# Side-chain changes in a nanobody against UPF0235 protein KDK74_05485

The starting design is a 125-residue nanobody modelled against UPF0235 protein KDK74_05485 from Opitutaceae, possibly just one domain of it. All structures here are predicted, and the binding outcomes are computed from them rather than measured.

Target: MNSCLITIKAVPNAARSEIIGWMGDVLKVRLKAPPVDGKANAELCRFLAATLGLPKSAVTLATGGSSREKRVRIEDLTLDEVHRQITRP

Starting nanobody: QVQLQESGGGLVQPGGSLRLSCAASGFTDSIRIMGWFRQAPGKEREFVAASFRVISRTNYADSVKGRFTISTDNAKNTVYLQMNSLNSGDTAVYYCAAKTPGRGGIYWEEGYDYWGQGTQVTVSS

This is the structural model for those sequences.
């Protein structure tokens, strides 16, 4: 129904997965995963789904599989809803 | 700071129902999720249900799906847990929890910033 694409700048090899914040329309995310063999990509999608309360299948990598800048498709939420949910006041 | 106060626990027979309530007070503007965890003796706290405040979503643990319903009254900063078809596996202390944005997922206790004192639910014949 509703969906959005979010540009992610991923920082792998972190001690824990966490949202750093927004730089314009780019969401910076630390990931507890190495940047090899799709592990960081899988962790990015898992982490965002868990953060937003979405099923695993609702967060998928659209582009940027081998890049630190990635596009992620999020089902069932608009971009504004994602912003409101994860932005620190 | 935020204070959470649970109520509604008690003793119930198998197959019975209870409704838990949790009222939030204090500086609640940053709360994005209110939810319930439970802890049986000798076990870790486990996720039960969550309700999102600024987006229209609810999530349930598989073990309670279809039997428990979370709902909210945002005007009263209150979350409810309607528990139906209770069985002995539901016996636990139930904790209300509140989560602010940005950190961690919804399914684990370390993602939540505020906790109530707990209310005991006992299912026994």
């Amino acid at each position: 129904m509703n969906s959005c694409l979010i540009t992610i700048k991923a920082v792998p090899n972190a001690a824990r997965s966490e949202i750093i914040g927004w730089m314009g329309d780019v969401l910076k995310v630390r990931l507890k995963a190495p940047p090899v063999d799709g592990k960081a990509n899988a962790e990015l999608c898992r982490f965002l789904a868990a953060t937003l309360g979405l099923p695993k299948s609702a967060v998928t990598l659209a582009t940027g599989g081998s890049s630190r800048e990635k596009r992620v498709r999020i089902e069932d939420l608009t971009l504004d809803e994602v912003h409101r949910q994860i932005t620190r006041p | 700071q935020v204070q959470l106060q649970e109520s509604g626990g008690g003793l119930v027979q198998p197959g019975g129902s209870l409704r838990l309530s949790c009222a939030a007070s204090g500086f609640t503007d940053s709360i994005r999720i209110m939810g319930w965890f439970r802890q049986a003796p000798g076990k870790e706290r486990e996720f039960v249900a969550a309700s999102f405040r600024v987006i229209s979503r609810t999530n349930y643990a598989d073990s309670v799906k279809g039997r428990f319903t979370i709902s909210t009254d945002n005007a009263k900063n209150t979350v409810y847990l309607q528990m139906n078809s209770l069985n002995s596996g539901d016996t636990a202390v139930y904790y209300c929890a509140a989560k602010t944005p940005g950190r961690g997922g919804i399914y684990w206790e370390e993602g939540y910033d505020y906790w109530g004192q707990g209310t005991q639910v006992t299912v026994s014949s």

Numbering is sequential along each chain, not an antibody scheme. The nanobody's CDR2 lies across the target's Leu52–Leu54 stretch and the helix carrying Glu81, Arg84 and Gln85. CDR1 reaches the target's Arg84 and Pro89, while CDR3 touches its C-terminal tail and the helix around Ala50.

Every round changes the nanobody, starting from the best design so far, the incumbent.

## Round 1: Asn59→Ser/Ile106→Trp

Asn59 in CDR2 hydrogen-bonds to the backbone of target Gly53. Ile106 in CDR3 also touches Gly53 and makes a backbone hydrogen bond with target Ala50.

The predicted effect on binding is unfavorable, so the starting design stays. The variant cannot be placed reliably. Serine may be too short or tryptophan too bulky, but the pair cannot be separated.

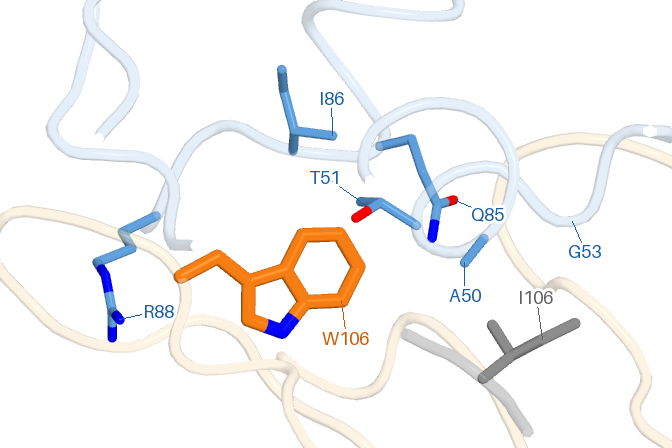
Ile106→Trp overlaid on the earlier pose near target Ala50 and Gly53, with the old side chain gray, the new one orange and target residues blue. The close-ups each come from a single predicted structure, whose polar contacts are dashed; only those that persist from model to model count as bonds in the text.

## Round 2: Trp108→Ser

Trp108 in CDR3 has no persistent contact with the target.

With serine, the nanobody's predicted hold tightens, and this becomes the incumbent. Ser108 makes no lasting contact either, but Gly104 gains a backbone hydrogen bond with target Ser17. Removing the large ring may let CDR3 settle differently.

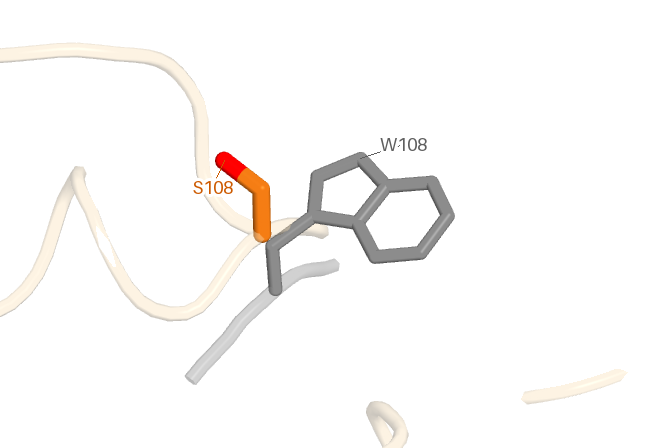
Trp108→Ser, with no target residue near enough to draw.

## Round 3: Arg103→Val

Arg103 in CDR3 rests against target Arg16, putting like charges close together.

The variant is a better predicted binder than the incumbent and replaces it. Val103 lies against target Arg16 and Glu18. It probably relieves the repulsion while offering a compact nonpolar surface to the aliphatic parts of those side chains.

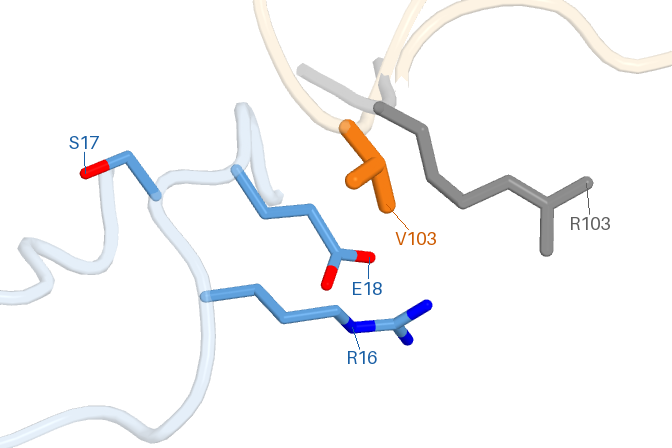
Arg103→Val beside target Arg16, Ser17 and Glu18.

## Round 4: Arg32→Trp/Val54→Leu

Arg32 in CDR1 hydrogen-bonds to the backbone of target Arg84 and Thr87 and touches Gln85 and Pro89. Val54 in CDR2 sits against target Arg84 and Gln85.

Predicted affinity falls sharply, and the pair is dropped. No dependable binding geometry emerges. Tryptophan cannot reproduce arginine's fan of hydrogen-bond donors, and leucine may crowd the helix, so either could be responsible.

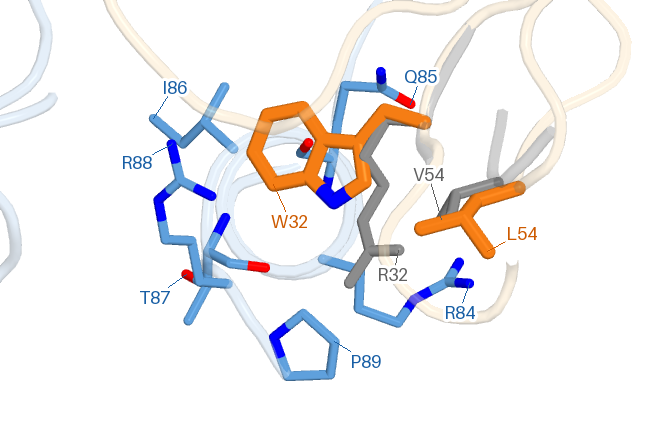
Arg32→Trp/Val54→Leu overlaid on the earlier pose along target Arg84 to Pro89.

## Round 5: Ile33→Leu/Arg57→Ser

Ile33 in CDR1 grazes target Thr51 and Gln85, while Arg57 in CDR2 leans on target Leu54.

The computed effect on binding is strongly unfavorable, and the incumbent stands. The variant's placement is uncertain. Serine probably cannot reach Leu54, though the changed branching at position 33 could also matter.

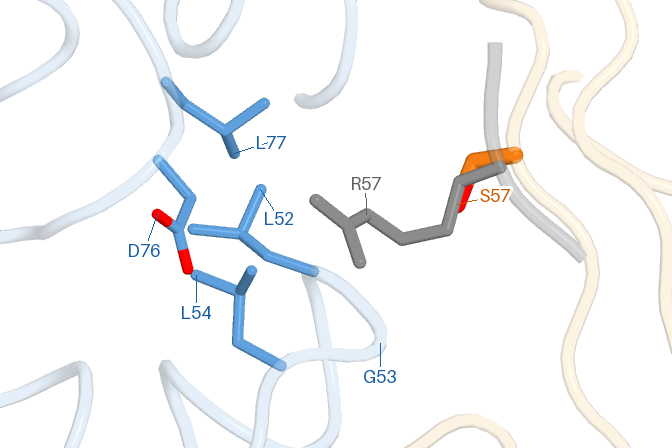
Arg57→Ser overlaid on the earlier pose near target Gly53 and Leu54.

## Round 6: Thr100→Gly

Thr100 in CDR3 only brushes target Arg88.

With glycine, the modelled hold loosens greatly, so threonine stays. Gly100 has no stable contact, and the losses spread along the loop. Pro101 and Gly102 lose backbone hydrogen bonds to target Arg88 and Ile19, respectively, and Val103 leaves target Arg16. Threonine's branched side chain may restrain CDR3 in a way that flexible glycine cannot.

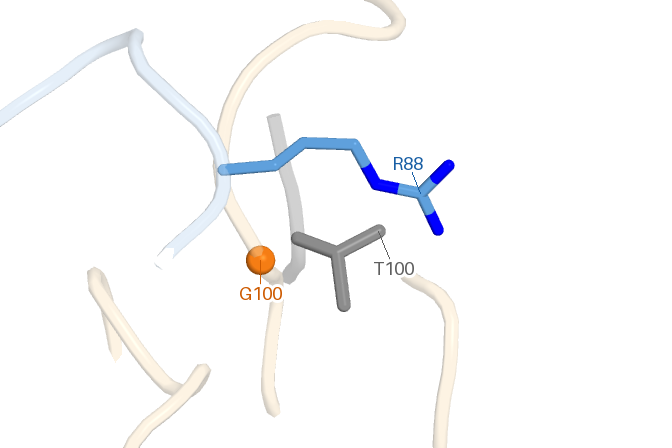
Thr100→Gly beside target Arg88.

## Round 7: Arg57→Tyr/Val103→Asn

Arg57 contacts target Leu54, and Val103 contacts target Arg16 and Glu18.

This variant is a far worse predicted binder than the incumbent and is discarded. It has no trustworthy pose. A rigid ring replaces a flexible cation in CDR2 while a polar amide replaces a nonpolar contact in CDR3, and either could hurt.

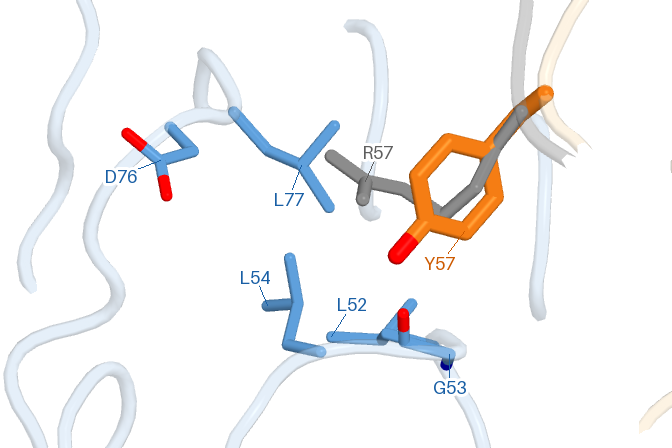
Arg57→Tyr overlaid on the earlier pose near target Gly53 and Leu54.

## Round 8: Gly104→Ser

Gly104 in CDR3 makes a backbone hydrogen bond with target Ser17.

Expected affinity is greatly reduced, and glycine stays. The complex can no longer be modelled with confidence. Serine could in principle make the same backbone bond, so the contacts do not explain the loss.

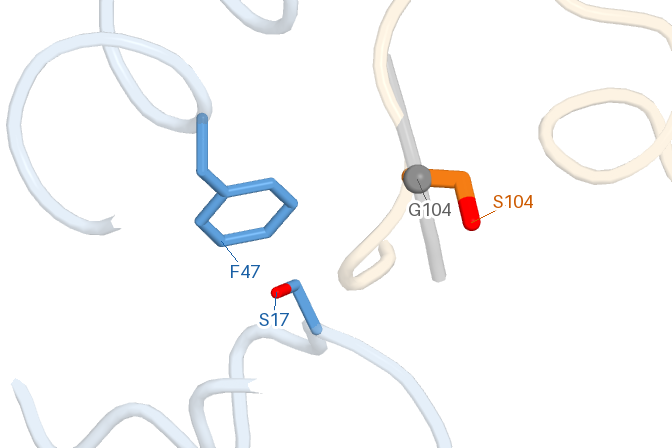
Gly104→Ser overlaid on the earlier pose near target Ser17 and Phe47.

## Round 9: Tyr107→Asp

Tyr107 in CDR3 lies against target Ala50.

The predicted effect on binding is very unfavorable, and tyrosine is kept. No convincing placement is found. A short, charged side chain is probably a poor replacement for a ring covering a nonpolar spot on the helix.

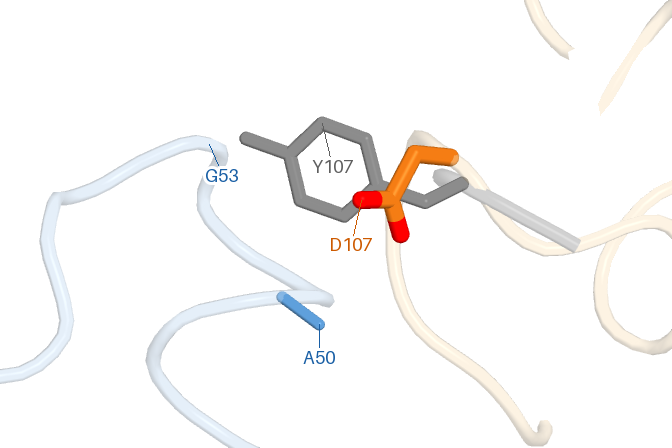
Tyr107→Asp overlaid on the earlier pose near target Ala50 and Gly53.

## Round 10: Ile33→Val/Pro101→Leu

Ile33 lightly touches target Thr51 and Gln85. Pro101 in CDR3 sits against target Ile86 and Arg88, with a backbone hydrogen bond to the latter.

The predicted hold tightens greatly, and both substitutions enter the incumbent. Val33 just reaches Gln85, and Leu101 has no consistent contact. Arg32 gains a hydrogen bond to the backbone of target Gln85, while Ser30 leaves target Pro89. These contacts hardly explain so large a gain. The loops may sit more comfortably, but neither substitution can be credited alone.

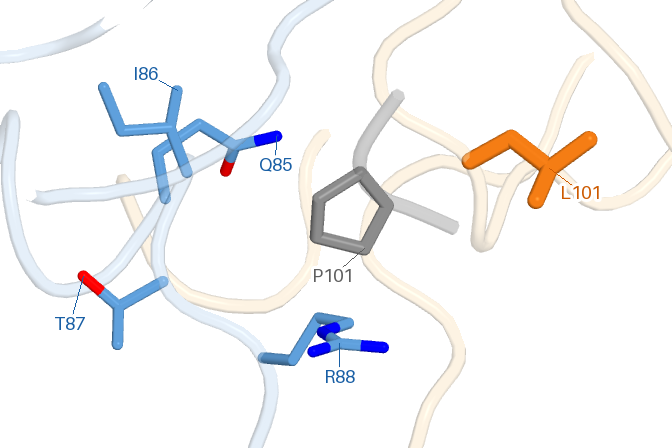
Pro101→Leu beside target Gln85 to Arg88.

## Round 11: Phe52→Tyr

Phe52 in CDR2 nestles among target Thr51, Leu52, Gly53 and Gln85.

The tyrosine variant is a much worse predicted binder and is set aside. Tyr52 hydrogen-bonds to the Gly53 backbone and still touches Gln85, but loses Thr51 and Leu52. Arg32 loses its bond to target Arg84, Gly102 loses its bond to target Ile19, and Asn59 no longer rests against Gly53. The site seems shaped for a plain ring, with the added hydroxyl shifting the whole fit.

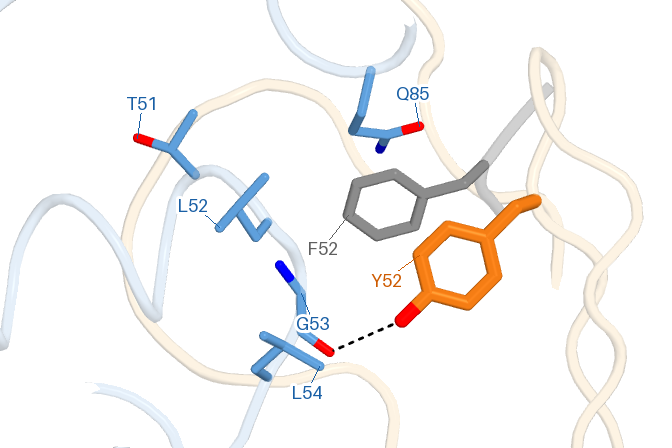
Phe52→Tyr among target Thr51, Leu52, Gly53 and Gln85.

## Round 12: Gly105→Glu

Gly105 in CDR3 skims target Phe47, Ala50 and Thr51.

Computed affinity is reduced, so the incumbent remains. Glu105 forms a salt bridge with target Arg46 and touches Ala50, and Val103 picks up target Ile19. However, Arg32 loses its bonds to target Gln85 and Thr87, and Phe52 leaves Thr51. Making room for a side chain here apparently costs more than the salt bridge returns.

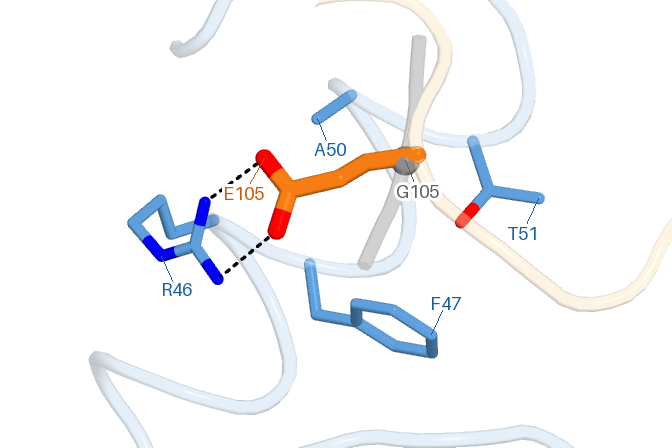
Gly105→Glu beside target Arg46, Phe47, Ala50 and Thr51.

## Round 13: Gly102→Met/Gly104→Glu

These CDR3 glycines make backbone hydrogen bonds with target Ile19 and Ser17, respectively.

The predicted effect on binding is about neutral, and the incumbent is retained. Both backbone bonds survive. Met102 adds contact with target Ile19 and Ile86. Glu104 hydrogen-bonds to the Ser17 backbone and forms salt bridges with target Lys32 and Arg46, but lies near target Glu43. That repulsion and the cost of shedding water may offset the gains. Despite round 8, position 104 can take a side chain, at least in this combination.

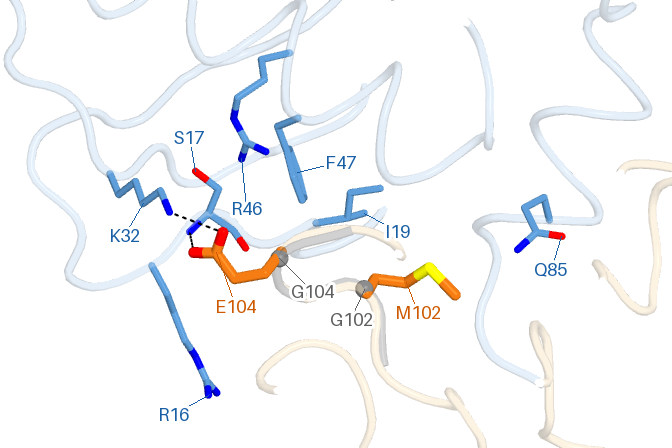
Gly102→Met/Gly104→Glu near target Ser17, Ile19, Lys32 and Arg46.

## Round 14: Ile55→Val/Val103→Lys

Ile55 in CDR2 spans target Leu77, Glu81 and Gln85. Val103 rests on target Arg16 and Glu18.

The modelled hold loosens substantially, and neither substitution is kept. Val55 reaches only Glu81, while Lys103 keeps both neighbors but brings positive charge back beside Arg16. Arg32 loses its bond to Gln85, Val54 slips off that same residue, and Arg57 no longer rests against target Gly53. Poorer packing and repulsion may both contribute.

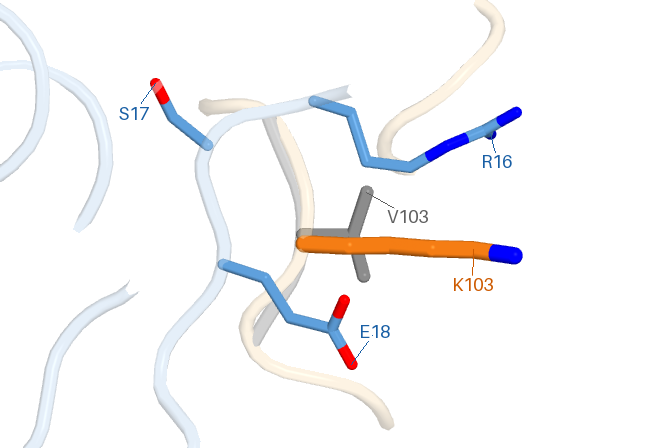
Val103→Lys beside target Arg16, Ser17 and Glu18.

## Round 15: Val103→Pro

Val103 touches target Arg16 and Glu18, between the backbone bonds made by Gly102 and Gly104.

The proline variant is a far weaker predicted binder, so valine stays. Pro103 keeps both contacts, and Leu101 gains target Ile19, Ile86 and a backbone bond to Arg88. But Gly102 loses its bond to Ile19, Arg32 loses its bond to target Arg84, and Arg57 stops resting against target Gly53. Proline's constrained backbone probably reshapes the loop, so being small and uncharged is not enough.

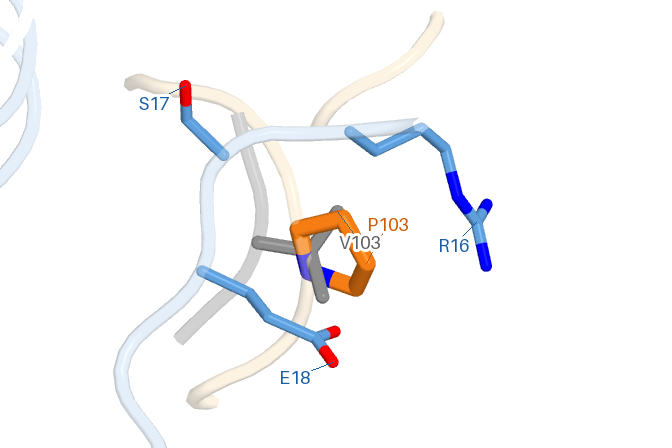
Val103→Pro beside target Arg16, Ser17 and Glu18.

## Round 16: Phe52→Pro

The Phe52 ring bridges target Thr51–Gly53 and Gln85.

Predicted affinity drops steeply, and phenylalanine stays. The model finds no secure pose. Proline probably leaves the ring's space unfilled and may distort CDR2 as well.

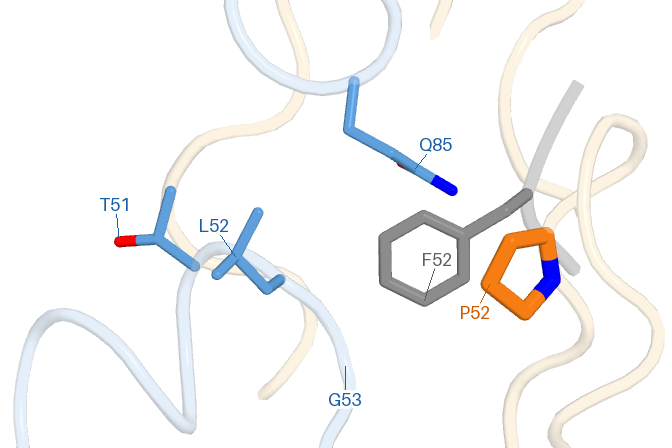
Phe52→Pro near target Thr51, Leu52, Gly53 and Gln85.

## Round 17: Gly105→Arg

Gly105 makes glancing contact with target Phe47, Ala50 and Thr51.

The expected effect on binding is strongly unfavorable, and glycine is kept. The variant cannot be positioned reliably. As with glutamate, bulk is a likely problem, and positive charge near target Arg46 could add to it.

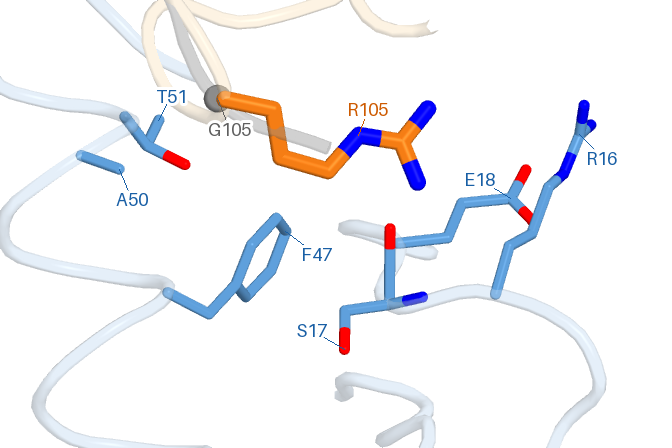
Gly105→Arg overlaid on the earlier pose near target Ser17, Phe47, Ala50 and Thr51.

## What this target wants from a binder

The best design comes from round 10 and carries Ile33→Val/Pro101→Leu/Arg103→Val/Trp108→Ser. It is predicted to bind far better than the start, with a confidently modelled interface.

Final nanobody: QVQLQESGGGLVQPGGSLRLSCAASGFTDSIRVMGWFRQAPGKEREFVAASFRVISRTNYADSVKGRFTISTDNAKNTVYLQMNSLNSGDTAVYYCAAKTLGVGGIYSEEGYDYWGQGTQVTVSS

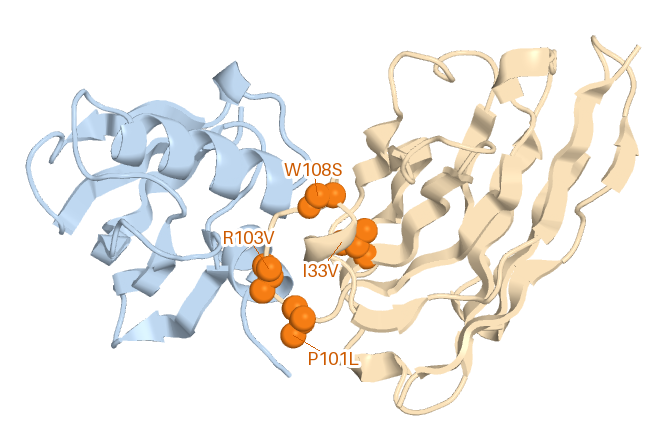
The final complex, with the target pale blue, the nanobody pale orange and side chains that differ from the start as orange spheres.

The predictions favor a nanobody that combines close nonpolar contacts with hydrogen bonds to the target's backbone. Phe52 supplies a plain aromatic ring between target Thr51–Gly53 and Gln85, while Val54 and Ile55 cover the helix from Glu81 to Gln85. Arg32 donates hydrogen bonds to the backbone of target Arg84, Gln85 and Thr87, and Arg57 and Asn59 do the same for Gly53. Apart from Phe52, these positions were changed only in pairs, so their individual requirements are less certain.

In CDR3, the predictions favor preserving the backbone bonds from positions 102, 104 and 106 to target Ile19, Ser17 and Ala50. They also favor threonine at 100, compact nonpolar valine at 103, glycine at 105, tyrosine at 107 and serine over tryptophan at 108. Val33 and Leu101 are supported only together.

The models argue against positive charge beside target Arg16, proline at 103, tyrosine or proline at 52, glycine at 100, serine at 104, aspartate at 107 and long charged side chains at 105. A new salt bridge or hydrogen bond is not enough to improve predicted binding, especially when existing contacts are lost to make it.